Mutating a nanobody against a Streptomyces DsbA family protein

Target sequence: MSDPAITPVTLDVWCELQCPDCRSALADLHALRERYGDRLDIRLRHFPLDKHQHAAAAAQAAEEAAAQLGSGTAWPYVEAVLARVKDLAEQGEPVLLEVAREQGLDAEEMETALIDGRHFLAVDADEAEGRAIGVKGTPTYEIGGKILDGSKDQTGLRERIEEIADGLLGAGS

Starting nanobody, numbered sequentially along the chain: QVQLVESGGGLVQAGGSLRLSCAASGFTFGPLVMAWYRQAPGKEREWVAAIKVSTGKTKYADSVKGRFTISRDNAKNTVYLQMNSLKPEDTAVYYCYVLGSNFYWGQGTQVTVSA

Structure prediction before any mutation:
């Protein structure tokens, strides 16, 4: 268990599941998890892009996966959908339900959640907050009040995130 | 630019009926789900009914099952809410909602059910 006096640093990742650049960002997110463990809390923030037909539906599916798991972000689900980003673009909802089945989630309940829209408020709130802080594309990172736009070029962003995280954790504290 | 135009609201006595319409246009990709929500004074907006465009599959909130019917006219890209056996508790602004590449809302139509 971590020391109760240590508060994890939050890294918000504004992202959507039909975005190839968000898929490309997974390697950096894996490296960050390996380096910081539970000292860095990496959270998915939804930002469905209008140009991607299935992004809003995929965001709701991710929220349903998290609800079924009782967690904040269902990273195994999110990463599996991103790994099939081209299939999602071409096929839509069947991919979302297939990934759910593969991970032992209730795909019938997920289909219902996409129909009744039970998660739209959570997705809309994330999108609204992203717009309010200046997110314009995905992926975009927020850590320590700093906004790092990776939507055009992700070069050097992991190092910048590490610098900010180390400063907030007080490197060696 | 996506446009959702609602109509059919009004004042009706308890036990009466109304039919709401929402005409949807301007999508680059067609809608995936079309739905109705409502918001009573001082309450949060709540889901009422939805229809999946690809299959016609419908779902209803428990409070309206058996009284409300959602349907869709494929040719006109219009969704309807037939509201029967209306109760004063159904009084609200009713909103058309569309899930497409993003979330889209109409401006709302008032339904008032008098005792």
């Amino acid at each position: 268990m971590s020391d109760p006096a240590i508060t994890p640093v939050t890294l918000d990742v504004w992202c959507e599941l039909q975005c190839p650049d968000c898929r490309s960002a997974l390697a950096d997110l894996h490296a960050l998890r390996e380096r910081y463990g539970d000292r860095l809390d990496i959270r998915l923030r939804h930002f469905p892009l209008d140009k991607h037909q299935h992004a809003a539906a995929a965001a709701q599916a991710a929220e349903e996966a998290a609800a079924q798991l009782g967690s904040g972000t269902a990273w195994p689900y999110v990463e599996a959908v991103l790994a099939r980003v081209k299939d999602l673009a071409e096929q839509g909802e069947p991919v979302l339900l297939e990934v759910a089945r593969e991970q032992g989630l209730d795909a019938e309940e997920m289909e219902t959640a996409l129909i009744d829209g039970r998660h739209f408020l959570a997705v809309d709130a994330d999108e609204a907050e992203g717009r309010a802080i200046g997110v314009k594309g995905t992926p975009t990172y927020e850590i320590g009040g700093k906004i790092l736009d990776g939507s055009k070029d992700q070069t050097g962003l992991r190092e910048r995130i590490e610098e900010i995280a180390d400063g907030l954790l007080g490197a060696g504290s | 630019q996506v446009q959702l135009v609602e109509s059919g609201g009004g004042l009706v006595q308890a036990g009466g009926s109304l039919r709401l319409s929402c005409a949807a246009s301007g999508f680059t990709f067609g809608p995936l789900v079309m739905a109705w929500y409502r918001q009573a004074p001082g309450k949060e907006r709540e889901w009422v009914a939805a229809i999946k465009v690809s299959t016609g599959k419908t779902k209803y909130a428990d409070s309206v099952k058996g009284r409300f019917t959602i349907s869709r006219d494929n040719a006109k890209n219009t969704v309807y809410l037939q509201m029967n056996s209306l109760k004063p508790e159904d009084t609200a602004v009713y909103y058309c909602y569309v899930l497409g590449s993003n979330f889209y809302w109409g401006q709302g139509t008032q339904v008032t059910v008098s005792a």

Every structure here is computed, and every verdict on binding comes from a prediction rather than a measurement.

1. Does S101→W weaken predicted binding relative to the starting design, our first baseline? Yes, greatly. In CDR3, S101 hydrogen-bonds to the backbone of the target's D50 and lies against D50 and Q53. The mutant cannot be placed reliably, perhaps because tryptophan is too bulky for this polar target loop.

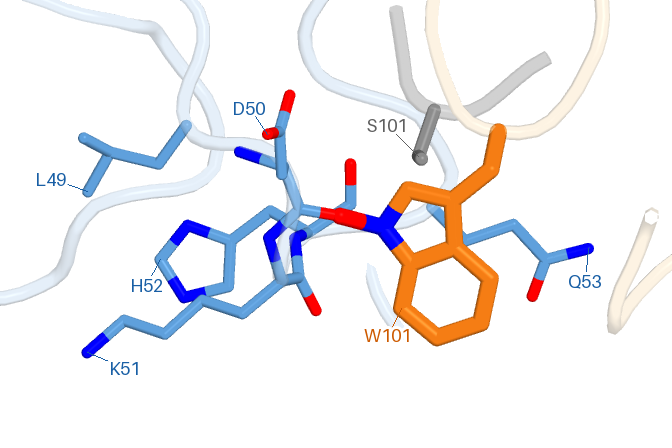
S101→W beside target D50 and Q53, with the old side chain gray, the new one orange and target residues blue. Only one of the repeated predictions is pictured each time, with dashes for its possible hydrogen bonds; only those that persist from model to model count as bonds in the text.

2. Is L99→I + G100→A + F103→Y predicted to bind more strongly than the baseline, or more weakly? Far more weakly, with no dependable binding pose. These CDR3 positions all face the target: L99 rests on its A56 and A57, G100 grazes Q53 and A56, and F103 covers A56, Q60, F120 and V123. Added branching or bulk may crowd this patch, but no single mutation can be blamed.

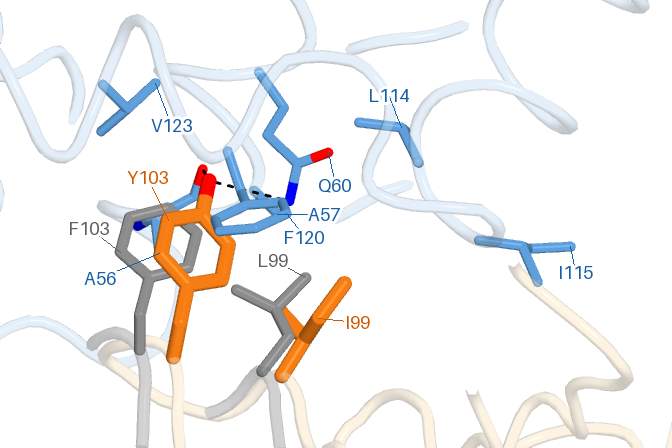
L99→I and F103→Y near target A56, A57, Q60 and F120.

3. Is S101→N + F103→P a poorer binder than the baseline? Yes, far poorer in the prediction, and its placement is uncertain. Asparagine could in principle keep serine's hydrogen bond to target D50. Proline removes a broad ring and constrains the CDR3 backbone, making it the likelier culprit, though neither is tested alone.

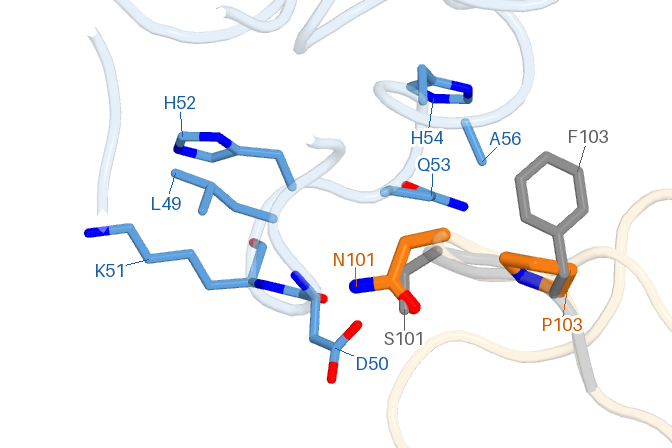
S101→N + F103→P laid onto the earlier design's pose, near target D50, Q53 and A56.

4. Does S101→R weaken modelled binding? Yes, severely, and no trustworthy pose emerges. A positive charge might seem to suit the target's D50, but serine's bond is to that residue's backbone. Like tryptophan, arginine is probably too large here.

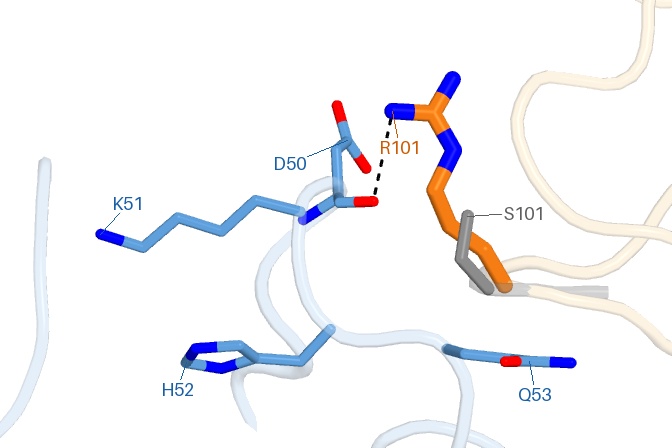
S101→R beside target D50, K51, H52 and Q53.

5. Which better describes F29→Y + K52→Y + S101→I, a stronger or a weaker binder than the baseline? A much weaker one by prediction, with no settled pose. In CDR1, F29 leans on target Q53, while K52 in CDR2 forms salt bridges with target E93 and E111. Tyrosine cannot supply that charge, and isoleucine lacks serine's hydroxyl, so either loss could matter.

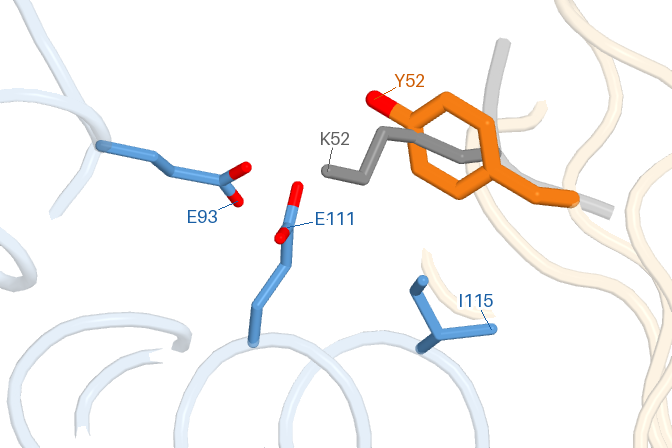
K52→Y near target E93, E111 and I115.

6. Is F29→D + L99→T expected to be a poorer binder than the baseline? Yes, much poorer. D29 still contacts target Q53 and adds a backbone hydrogen bond to it, but T99 only brushes target A56 and Q60, giving up leucine's fit against the two alanines. Lost hydrophobic packing is a plausible cause, although the mutations are not separated.

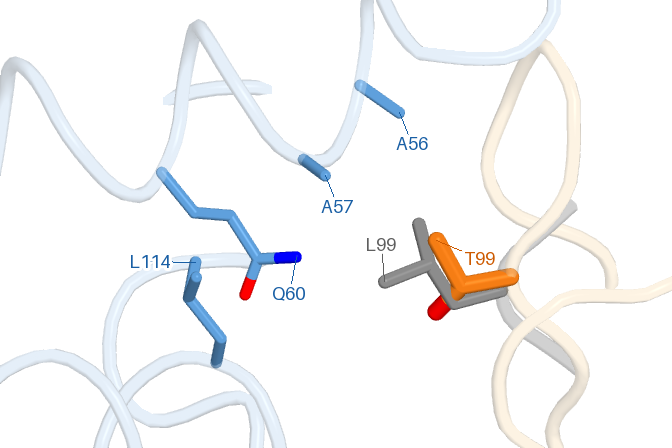
L99→T near target A56, A57 and Q60.

7. Does T58→I + F103→H weaken predicted binding? No, it strengthens it, and this mutant becomes the baseline. H103 keeps a ring against target A56, Q60 and F120 and adds a hydrogen bond to Q60, as does the nanobody's Y97. Histidine seems suited to this partly polar patch. Position 58 in CDR2 makes no lasting contact before or after, though an indirect contribution remains possible.

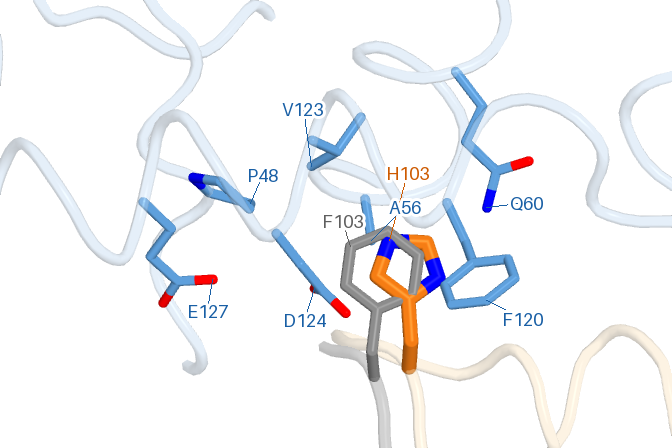
F103→H among target A56, Q60, F120 and D124.

8. Does G30→I + L32→F + Y97→R come out as a stronger or a weaker binder than the baseline? A far weaker one in the model, which finds no reliable pose. In CDR1, G30 has no stable contact and L32 touches target H54, while Y97 in CDR3 bonds to target Q60. Crowding in CDR1 or the loss of that tyrosine could be responsible.

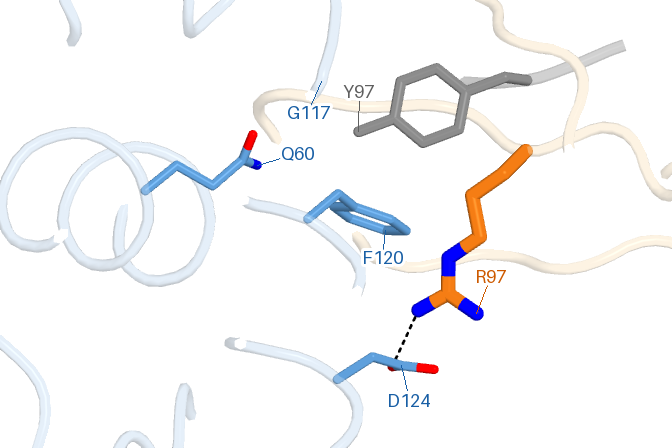
Y97→R near target Q60, F120 and D124.

9. Is G30→P + A50→S + S101→N a poorer binder than the baseline? No, it is predicted to be better, and all three mutations are carried forward. In CDR2, S50 stays against target I115 and adds a hydrogen bond to its backbone. N101 preserves serine's contacts with target D50 and Q53, while P30 just reaches Q53 and may stiffen CDR1. The credit cannot be divided, but asparagine is evidently tolerated at 101, which points further toward proline as the trouble in mutant 3.

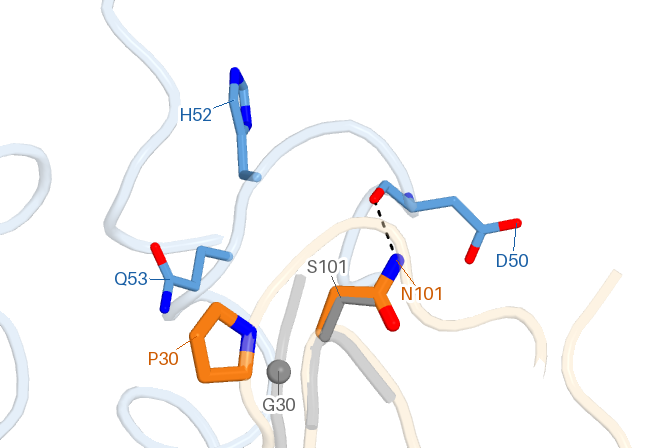
S101→N and G30→P near target D50, H52 and Q53.

10. Does N102→Q weaken computed binding? No, it strengthens it, giving a new baseline. N102 in CDR3 hydrogen-bonds to target D50 and E127. Glutamine, one carbon longer, keeps the D50 bond and trades E127 for the backbone of target P48. The nanobody's H103 also gains a bond to target D124, and the P30 backbone one to target Q53, so the extra reach may seat the whole interface better.

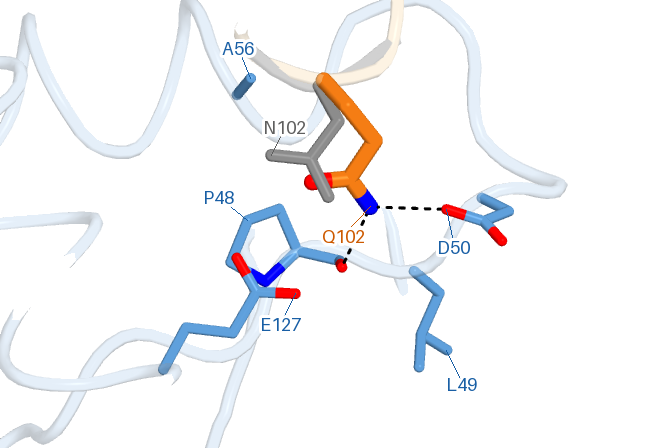
N102→Q among target P48, D50 and E127.

11. Is L32→I + L99→S predicted to be stronger or weaker than the baseline? Weaker. L32 now lies against target E93, whereas I32 only skims target Q53 and H54. S99 bonds to target Q60 and touches F120 but leaves A56 and A57. The nanobody's P30 and Y37 also lose hydrogen bonds. The new contacts apparently fail to compensate, though either mutation could drive the decline.

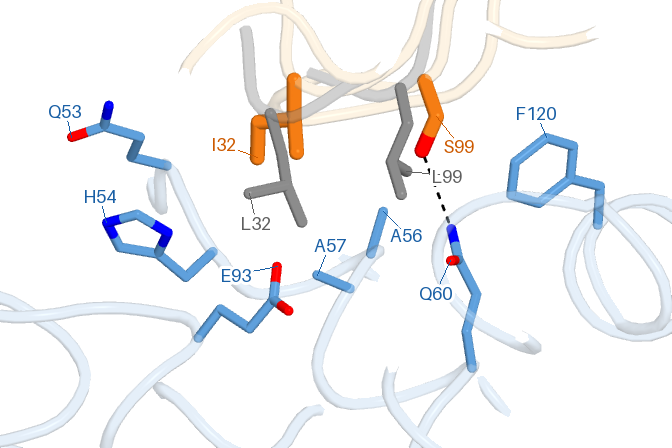
L32→I and L99→S near target Q53, A56, Q60 and E93.

12. Is P30→M + K57→V a poorer binder than the baseline? No, it is modelled as about equivalent, and the baseline stays. M30 retains the hydrogen bond to target Q53, which uses the nanobody's backbone. In CDR2, V57 gives up lysine's salt bridge with target E111 and hardly reaches I115. That bridge may be dispensable because the nanobody's K52 also pairs with E111.

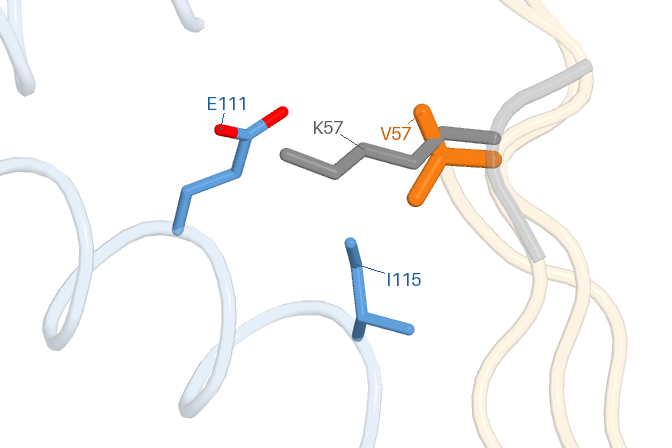
K57→V near target E111 and I115.

13. Does K57→Y weaken binding? No, predicted binding looks essentially unaffected, and the mutation is not kept. Tyrosine rests on target I115 without the E111 salt bridge, and the nanobody's K59 loses its I115 contact. This single mutation supports the view that position 57 needs no charge.

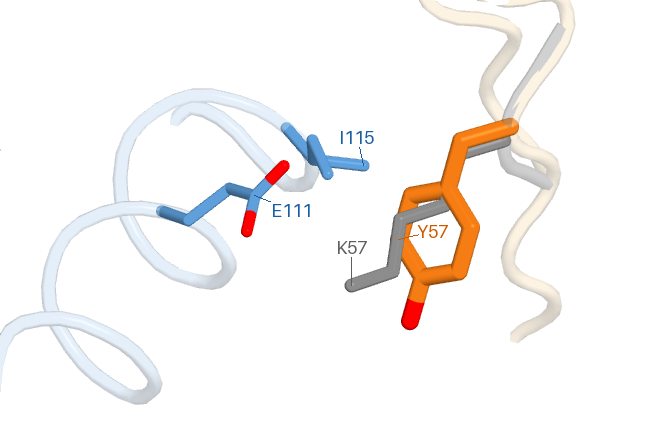
K57→Y near target E111 and I115.

14. Which describes L99→M, a stronger or a weaker binder than the baseline? A far weaker one, according to the prediction. Methionine keeps contact with target A57 but loses A56. Elsewhere, the nanobody's L32 and K52 stop packing against target E93, and P30 loses its bond to target Q53. Since methionine is also hydrophobic, leucine's particular shape seems to matter.

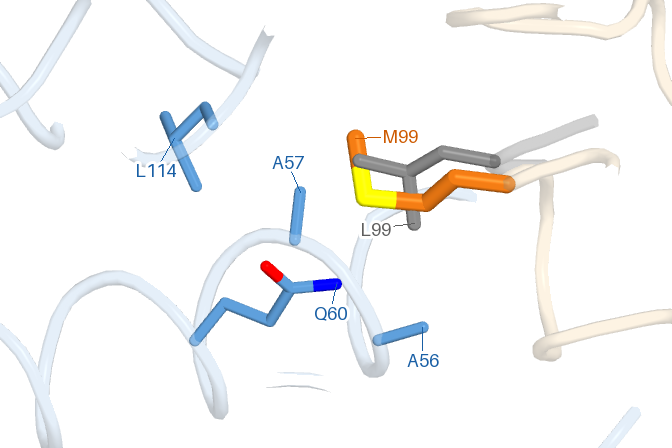
L99→M near target A56, A57, Q60 and L114.

15. Is V33→Y a poorer predicted binder than the baseline? Yes, by a wide margin. V33 in CDR1 sits on target I115. Tyrosine keeps that contact, reaches L114 and hydrogen-bonds to E93, but the nanobody's K52 and K57 lose packing against target E93 and E111, and P30 loses its Q53 bond. The large ring probably displaces its neighbours.

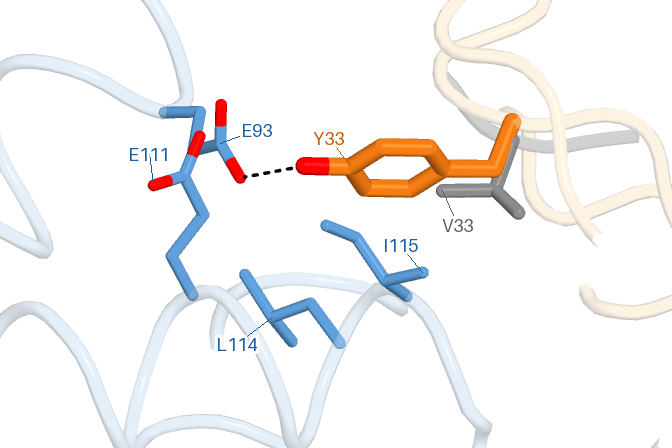
V33→Y among target E93, E111, L114 and I115.

16. Does P30→L weaken modelled binding? No, it looks about the same, and the baseline stands. Leucine, like methionine, preserves the backbone hydrogen bond to target Q53, suggesting that proline's ring is not essential.

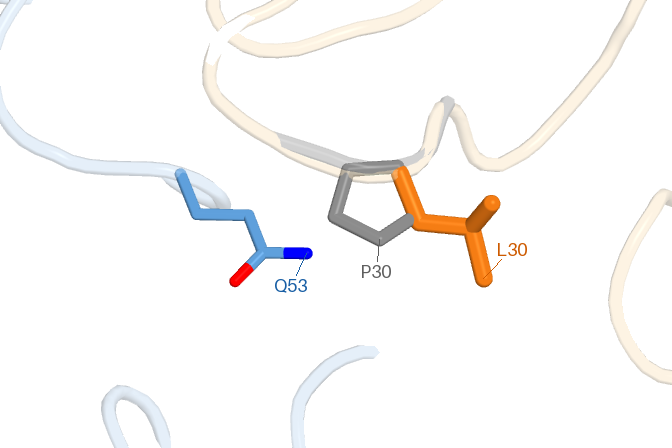
P30→L beside target Q53.

The best design overall is mutant 10, which carries G30→P + A50→S + T58→I + S101→N + N102→Q + F103→H. Its interface is confidently modelled, and it is predicted to bind far better than the starting nanobody.

Final sequence: QVQLVESGGGLVQAGGSLRLSCAASGFTFPPLVMAWYRQAPGKEREWVASIKVSTGKIKYADSVKGRFTISRDNAKNTVYLQMNSLKPEDTAVYYCYVLGNQHYWGQGTQVTVSA

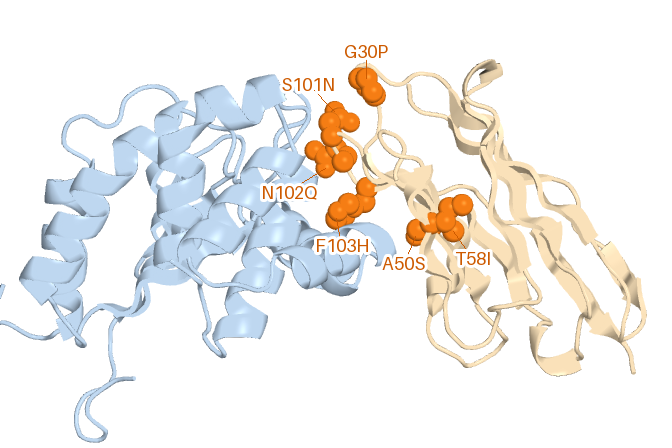
The final complex, with the target pale blue, the nanobody pale orange and side chains that differ from the start as orange spheres.

So what does this target want from a binder? The predictions favor a closely fitted CDR3: leucine at 99 against target A56 and A57, a small polar residue at 101 for the D50 backbone, and glutamine at 102 reaching P48 and D50. Histidine at 103 and tyrosine at 97 both bond to target Q60, with the histidine also meeting F120 and D124.

Around target I115, the favored design has compact nanobody residues, V33 and S50, with K52 bridging to target E93 and E111. Its framework W47 meets target D116, while Y37 and W105 cover target F120, though these three go untested. Nanobody positions 30 and 57 accept several side chains with little predicted change.

The predictions argue against large side chains at nanobody positions 101 and 33 and against replacing L99, even with methionine. They also warn that one new hydrogen bond may not repay the fit it disturbs.